A tryptophan in a target loop stood out at this site, offering a binder its broad aromatic ring. Nearby lay a helix bearing nonpolar side chains and a strand bearing arginines. The target was a DUF6302 family protein from Streptomyces, possibly a single domain of it, and the binder was a 69-residue minibinder. All structures and outcomes described here were computed, and none was measured.

Target sequence: MTTPTCLGTPPITLRPAREAYDYDYYRVRLADPGLLDTAAAVRIFRAPLLAVPVGGLRRGGFMSFDMLALAVAARFLLAGRPGFPDLRVRWSPYRDTCHTVEWGAPSPEWWVDDATTGRFYGYSEAAISRHLRAYSP

Starting binder: MSEKERRIARLDELADRAVAEARASGDPYPLDDAARRFREAVEADPDLHPTPDDMTASMLRMARELGYI

Co-folded model of the target and the binder:
């Protein structure tokens, strides 16, 4: 009922997915670019970045934030949208200042190889192969 | 009262205290200030071993109390 808020949170809103700076990055790399039909741009101040839903081969997603208030706000902005199940804020322990919003299946551990991680996030085999060649001459 | 219930009660107490202190401090970013205070209090208690789910619940409690949600 009473609300808050917004003192102590920079401006954050949802915008159409095509406004995201990284829209074309995902469009050319996802195995199913149709996922972008239900994506949204999370705009912090003037920097819209894409939140890509799960579906098909894409089992999970995340976004990172340098303030806990922004991660909390992003979680609630995405709540109820198709493709964002199990939204959770994973706040940084004492040494990191980076907080994440995650959705879908649990994110791969840091030691998992790039190809397995790429498949988890639903990148095409062509995009994965191109990535592996670029970092493994 | 079970051990889990005691742990949750202690965490709720620390979260509520962190919120009160953040409000009293006048910090312009009270959720981030409360979260720091809470983390420090948990680290200072050698008998308190929250799970990741516990930490998430405490964060949401502080966010609700401060009006972020």
């Amino acid at each position: 009922m009473t609300t808050p808020t917004c003192l102590g949170t920079p401006p954050i809103t949802l915008r159409p997915a095509r406004e995201a700076y990284d829209y074309d990055y995902y469009r050319v790399r996802l195995a199913d670019p149709g996922l972008l039909d239900t994506a949204a741009a999370v705009r912090i101040f003037r920097a819209p970045l894409l939140a890509v839903p799960v579906g098909g081969l894409r089992r999970g997603g995340f976004m990172s934030f340098d303030m806990l208030a922004l991660a909390v706000a992003a979680r609630f902005l995405l709540a109820g949208r198709p493709g964002f199940p199990d939204l959770r804020v994973r706040w940084s322990p004492y040494r990191d200042t980076c907080h994440t919003v995650e959705w879908g299946a649990p994110s791969p551990e840091w030691w998992v190889d790039d190809a397995t991680t790429g498949r988890f996030y639903g990148y095409s085999e062509a995009a994965i192969s191109r990535h592996l060649r670029a970092y493994s001459p | 009262m079970s051990e889990k219930e005691r742990r949750i009660a202690r965490l709720d107490e620390l979260a509520d205290r962190a919120v009160a202190e953040a409000r009293a401090s006048g910090d312009p970013y009270p959720l981030d200030d409360a979260a720091r205070r809470f983390r420090e209090a948990v680290e200072a208690d050698p008998d308190l071993h929250p799970t990741p789910d516990d930490m998430t619940a405490s964060m949401l409690r502080m966010a609700r109390e401060l009006g972020y949600i």

Initially, the binder's A35, F38, R39 and M55 surrounded that tryptophan, the target's W91. Binder residues L31, D32 and M59 met the target's L68, while the terminal I69 rested on the target's F76. Each trial made changes to the binder and was compared with the baseline, the best design up to then.

Trial 1, E43M, was predicted to be beneficial. The glutamate in the binder's second helix had only grazed the target's Y94, whereas methionine packed against it, probably because a flexible, nonpolar chain suits an aromatic ring. The binder's M55 and M62 also gained contacts, with the target's S92 and W91 respectively. E43M entered the baseline.

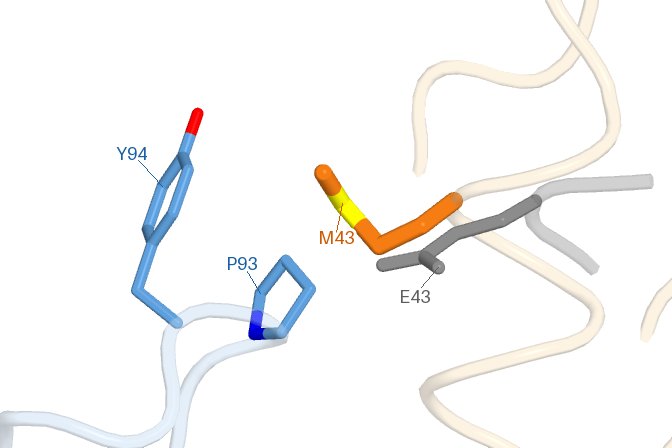
E43M beside the target's P93 and Y94, with the old side chain gray, the new one orange and target residues blue. Each close-up shows one of several predicted models, with close polar atoms joined by dashes; the discussion ignores those that don't recur across predictions.

Trial 2 combined A35V with I69V, and predicted binding was weaker. V35, in the second helix, reached the target's L68 as well as W91, and V69 still touched the target's F76. Among other shifts, however, the binder's F38 and M55 lost their packing and backbone hydrogen bond, respectively, to W91. The branched valine may have crowded that ring, though the shorter terminal residue could also have mattered.

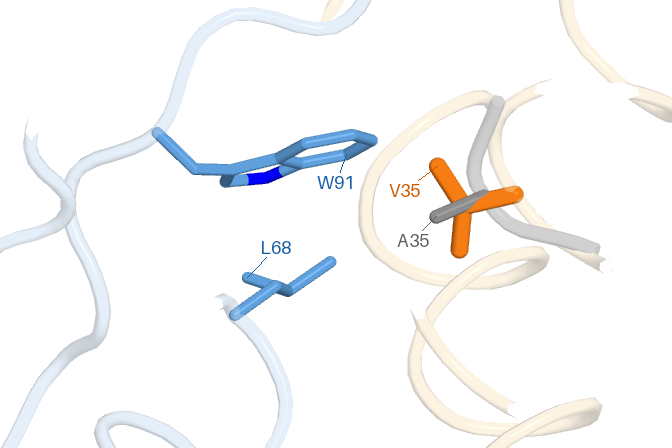
A35V with the target's L68 and W91.

In trial 3, P30H and P52K were predicted to be strongly deleterious, and the binder could no longer be placed reliably. These prolines had merely brushed the target's G8 and R90, so lost contacts explained little. Their rigidity may have helped start the second and third helices.

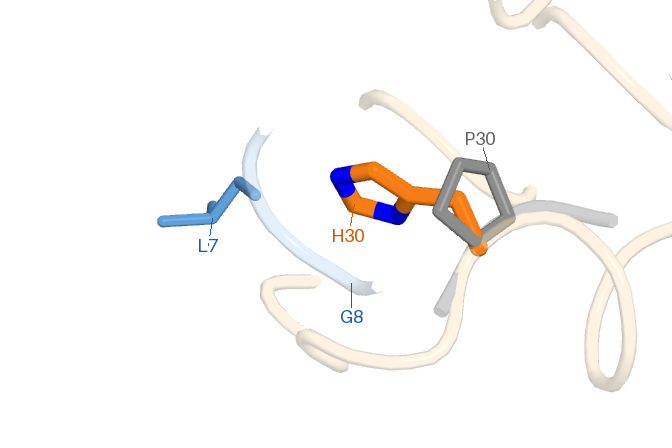
P30H near the target's L7 and G8.

With L31R and T56M in trial 4, the modelled interface deteriorated sharply, leaving no trustworthy binding position. L31 had packed against the target's L68 and A69, a nonpolar spot where a charge would probably be costly. T56, in the third helix, had hydrogen-bonded to the backbone of the target's V89, a role for which methionine's side chain is ill suited.

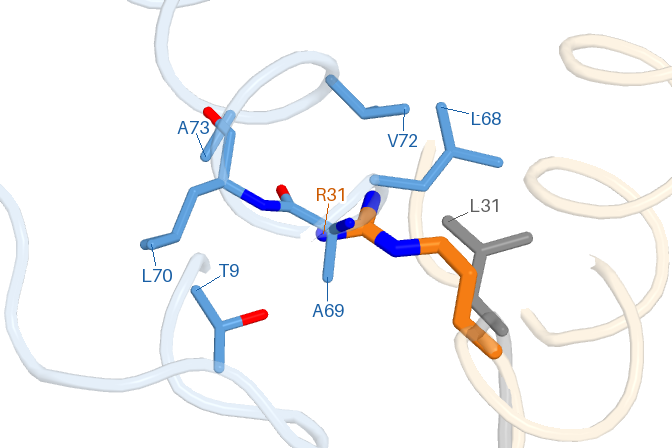
L31R overlaid on the earlier design's pose, near the target's L68, A69 and V72.

Trial 5 introduced R36S and M55L, giving what was expected to be a weaker binder. Position 36 made no lasting target contact in either form. In the third helix, L55 kept the backbone hydrogen bond to the target's W91 and the contact with P93, but stopped packing against W91 and S92. Unbranched methionine may follow this loop more closely.

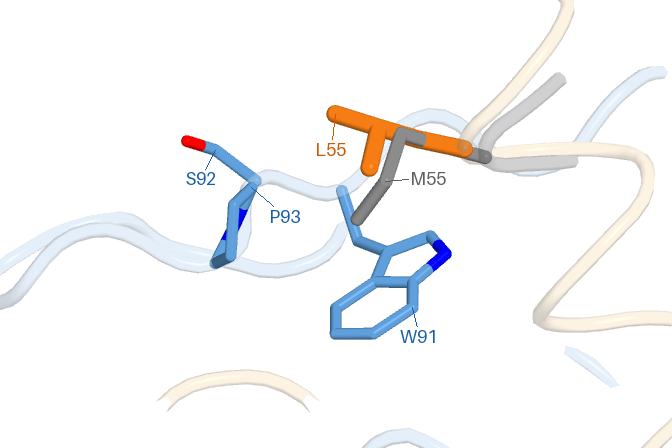
M55L against the target's W91, S92 and P93.

For M55V with I69L in trial 6, predicted binding was much weaker, and no convincing complex emerged. Valine is shorter than methionine and less comfortable in a helix, so it plausibly failed to span the target's W91 to P93. Reshaping the binder residue that touched the target's F76 may have contributed.

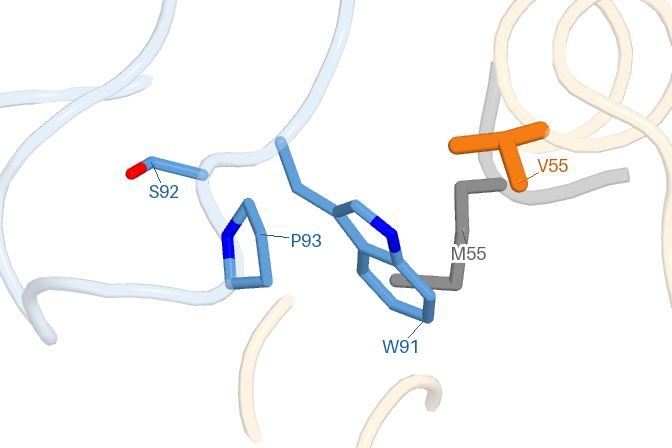
M55V with the target's W91, S92 and P93.

Trial 7, K4R with Y68L, was predicted to be deleterious. Position 4, in the first helix, had no sustained target contact before or after. The binder's Y68, in its final loop, had hydrogen-bonded to the backbone of the target's L7 and packed against L7, G8 and A69. Leucine, lacking both ring and hydroxyl, touched only the target's C6, a likely source of the decline.

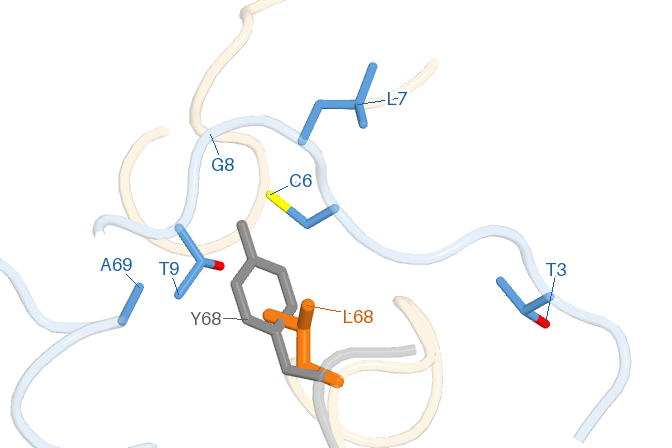
Y68L near the target's C6, L7, G8 and A69.

The modelled interface deteriorated greatly with D32S and L60A in trial 8, and the binder's placement became uncertain. D32 had lain against the target's M67 and L68 and hydrogen-bonded to the backbone of L68, which the shorter serine might not reach. L60 had no regular target contact, but could have supported the binder's fold.

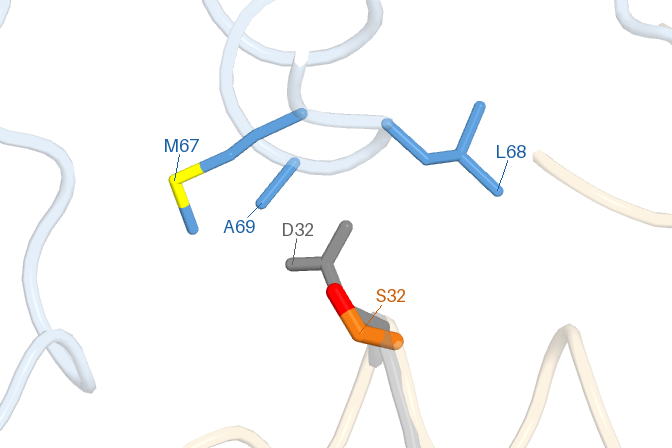
D32S beside the target's M67, L68 and A69.

In trial 9, P28L and R39K weakened predicted binding. Loop position 28 only skimmed the target's G8 either way. K39, in the second helix, preserved arginine's packing on the target's W91 and P93, added a hydrogen bond to the S92 backbone and shed a close like-charge approach to R95. These contacts did not explain the outcome.

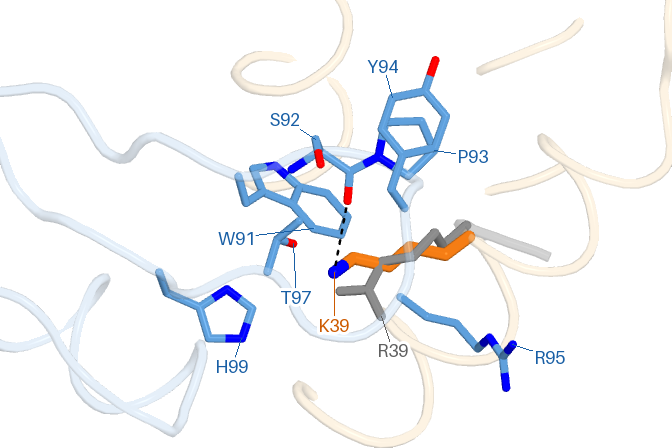
R39K along the target's loop from W91 to R95.

Trial 10 paired P30L with T56Y and was expected to yield a far weaker binder, with no dependable pose. It replaced both the proline near the target's G8 and the threonine bonded to the target's V89 backbone. A looser helix start or an ill-fitting ring beside the strand could have been responsible.

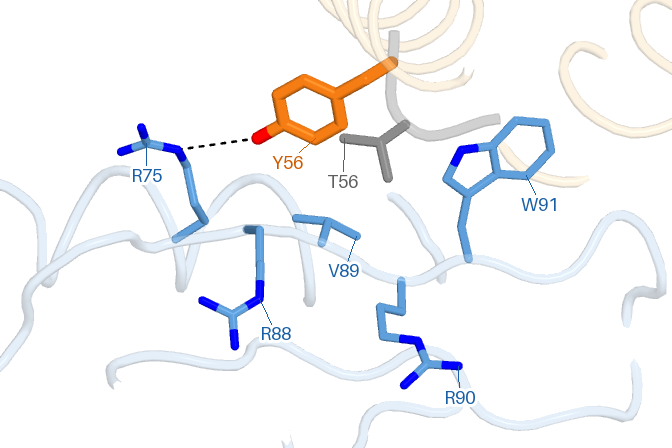
T56Y near the target's R88, V89 and R90.

With K4R and T56E in trial 11, the modelled interface improved greatly. R4 again formed no persistent target contact. Like threonine, E56 hydrogen-bonded to the target's V89 backbone, but it also packed against R88 and formed a salt bridge with R90, which the binder's P52 now contacted too. An acid complementing these arginines was the likely explanation, although it was not tested alone. Both changes joined the baseline.

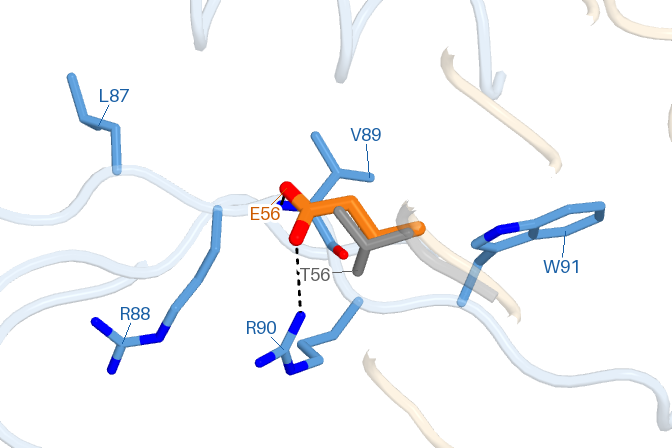
T56E with the target's R88, V89 and R90.

Trial 12, L66R alone, was predicted to be severely deleterious, and no credible complex was found. The leucine, late in the third helix, had scarcely met the target's L7. With so little contact to lose, a disturbance of the binder's own packing was one possible cause.

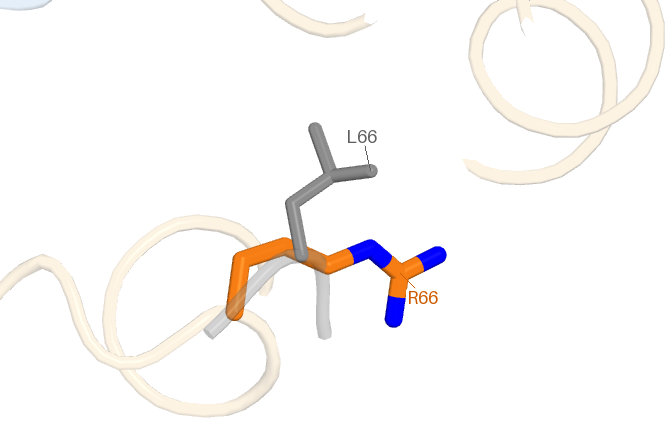
L66R overlaid on the earlier design's pose, with no target residue near enough to draw.

Predicted binding fell steeply with D32Y and E56I in trial 13, leaving the pose unresolved. D32 had hydrogen-bonded to the backbone of the target's L68 and A69, and E56 had paired with the target's R90. A bulky ring and a nonpolar branch were probably poor substitutes for these acids.

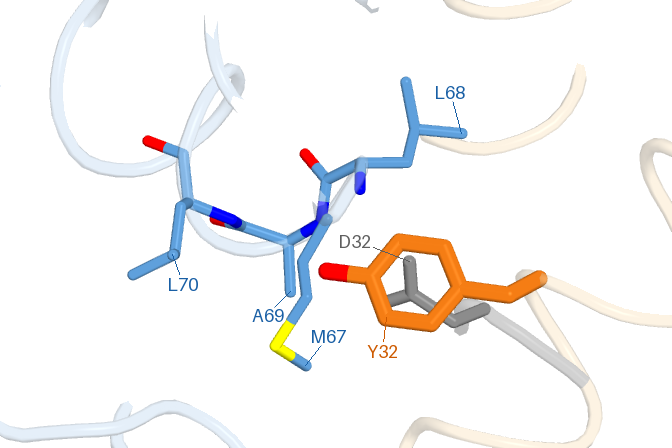
D32Y overlaid on the earlier design's pose, beside the target's M67, L68 and A69.

Trial 14 made the reversions M43E and E56T, and the result was expected to be a much weaker binder. E43 only grazed the target's P93 and Y94, where methionine had packed. T56 lost all of glutamate's contacts with the target's strand, and the binder's P52 and D53 let go of R90. The binder's R4 remained, so it appeared insufficient by itself to sustain the earlier gain.

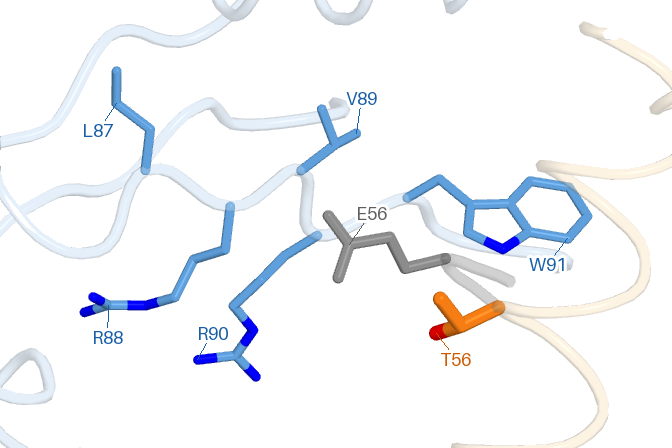
E56T near the target's R88, V89, R90 and W91.

In trial 15, A35G and M59L were predicted to be beneficial. Glycine retained only faint contact with the target's L68 and W91, while L59, in the third helix, touched the same target residues as methionine: L68, V72, V89 and W91. More room for the tryptophan or a less flexible filling for this nonpolar patch might have helped, but the contacts did not settle it. Both changes passed into the baseline.

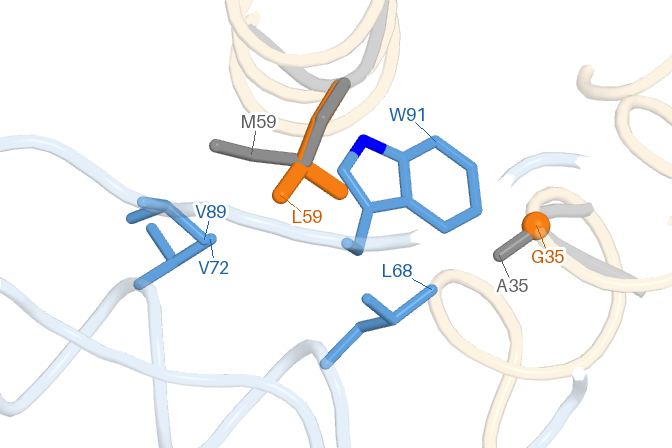
M59L and A35G with the target's L68, V72, V89 and W91.

F38L and M62E in trial 16 made the modelled interface deteriorate drastically, with no reliable placement. Both original side chains had packed against the target's W91, from the second and third helices. Removing an aromatic partner while adding a charge probably spoiled the ring's nonpolar surroundings.

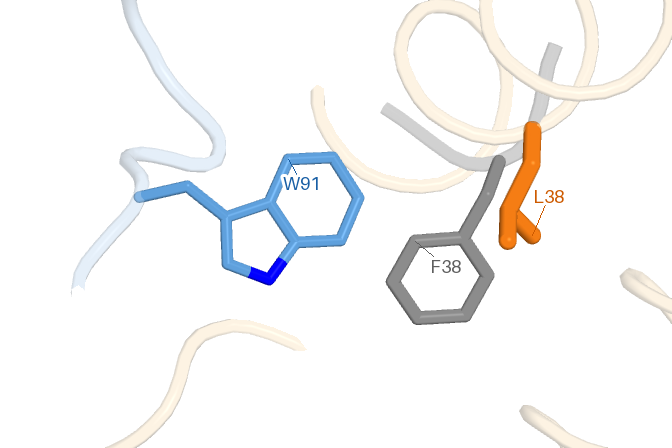
F38L overlaid on the earlier design's pose, beside the target's W91.

Trial 17, D32N, gave weaker predicted binding. Asparagine kept the contact with the target's M67 and the hydrogen bond to the L68 backbone, but lost the packing on L68 and the bond to A69. Aspartate's two charged oxygens probably accept hydrogen bonds from the start of this target helix better than a neutral amide does.

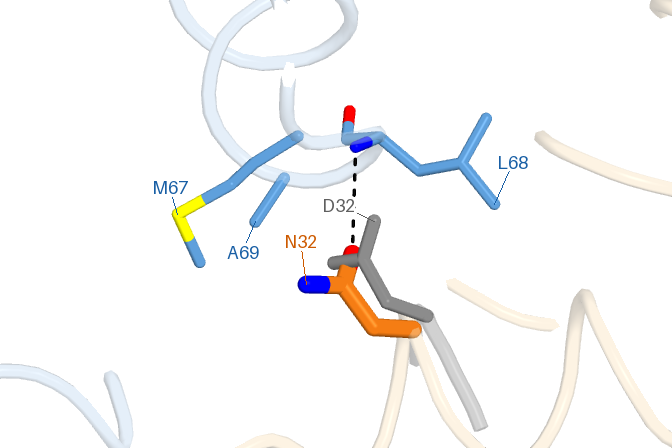
D32N with the target's M67, L68 and A69.

The best design was the baseline from trial 15, carrying K4R, A35G, E43M, T56E and M59L. It was expected to be a far stronger binder than the starting design, and its interface was modelled with confidence.

Final binder: MSERERRIARLDELADRAVAEARASGDPYPLDDAGRRFREAVMADPDLHPTPDDMEASLLRMARELGYI

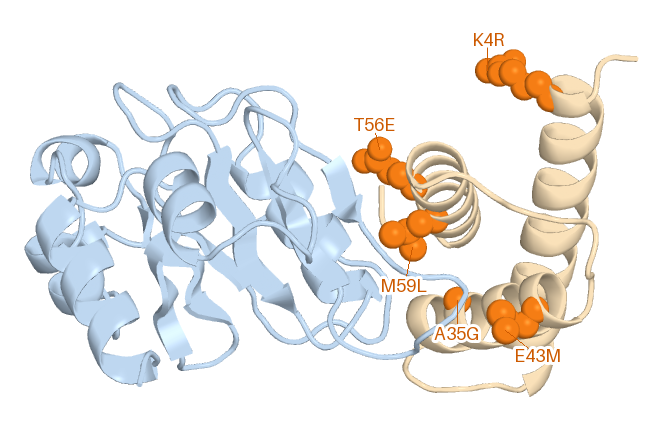
The final complex, with the target pale blue, the binder pale orange and side chains that differ from the start shown as orange spheres.

The predictions favored a binder that enclosed the target's W91 with aromatic F38 and nonpolar M55, L59 and M62, leaving position 35 small. The binder's R39 and M43 covered the loop around the target's P93, with methionine preferred over glutamate beside Y94. Nonpolar binder residues L31 and L59 met the helix bearing the target's L68, and L60 and I69 covered its F76. Acids suited two places: binder D32 at the backbone of the target's L68 and A69, and binder E56, supported by D53, at the target's R90. The binder's Y68 added a hydrogen bond to the target's L7 backbone.

The predictions disfavored replacing D32, even with asparagine, or putting arginine at 66. Less certainly, since these changes came in pairs, they argued against charges at binder positions 31 and 62, branched residues at 35 and 55, and loss of E56, the rings at 38 and 68 or the binder's prolines at 28, 30 and 52.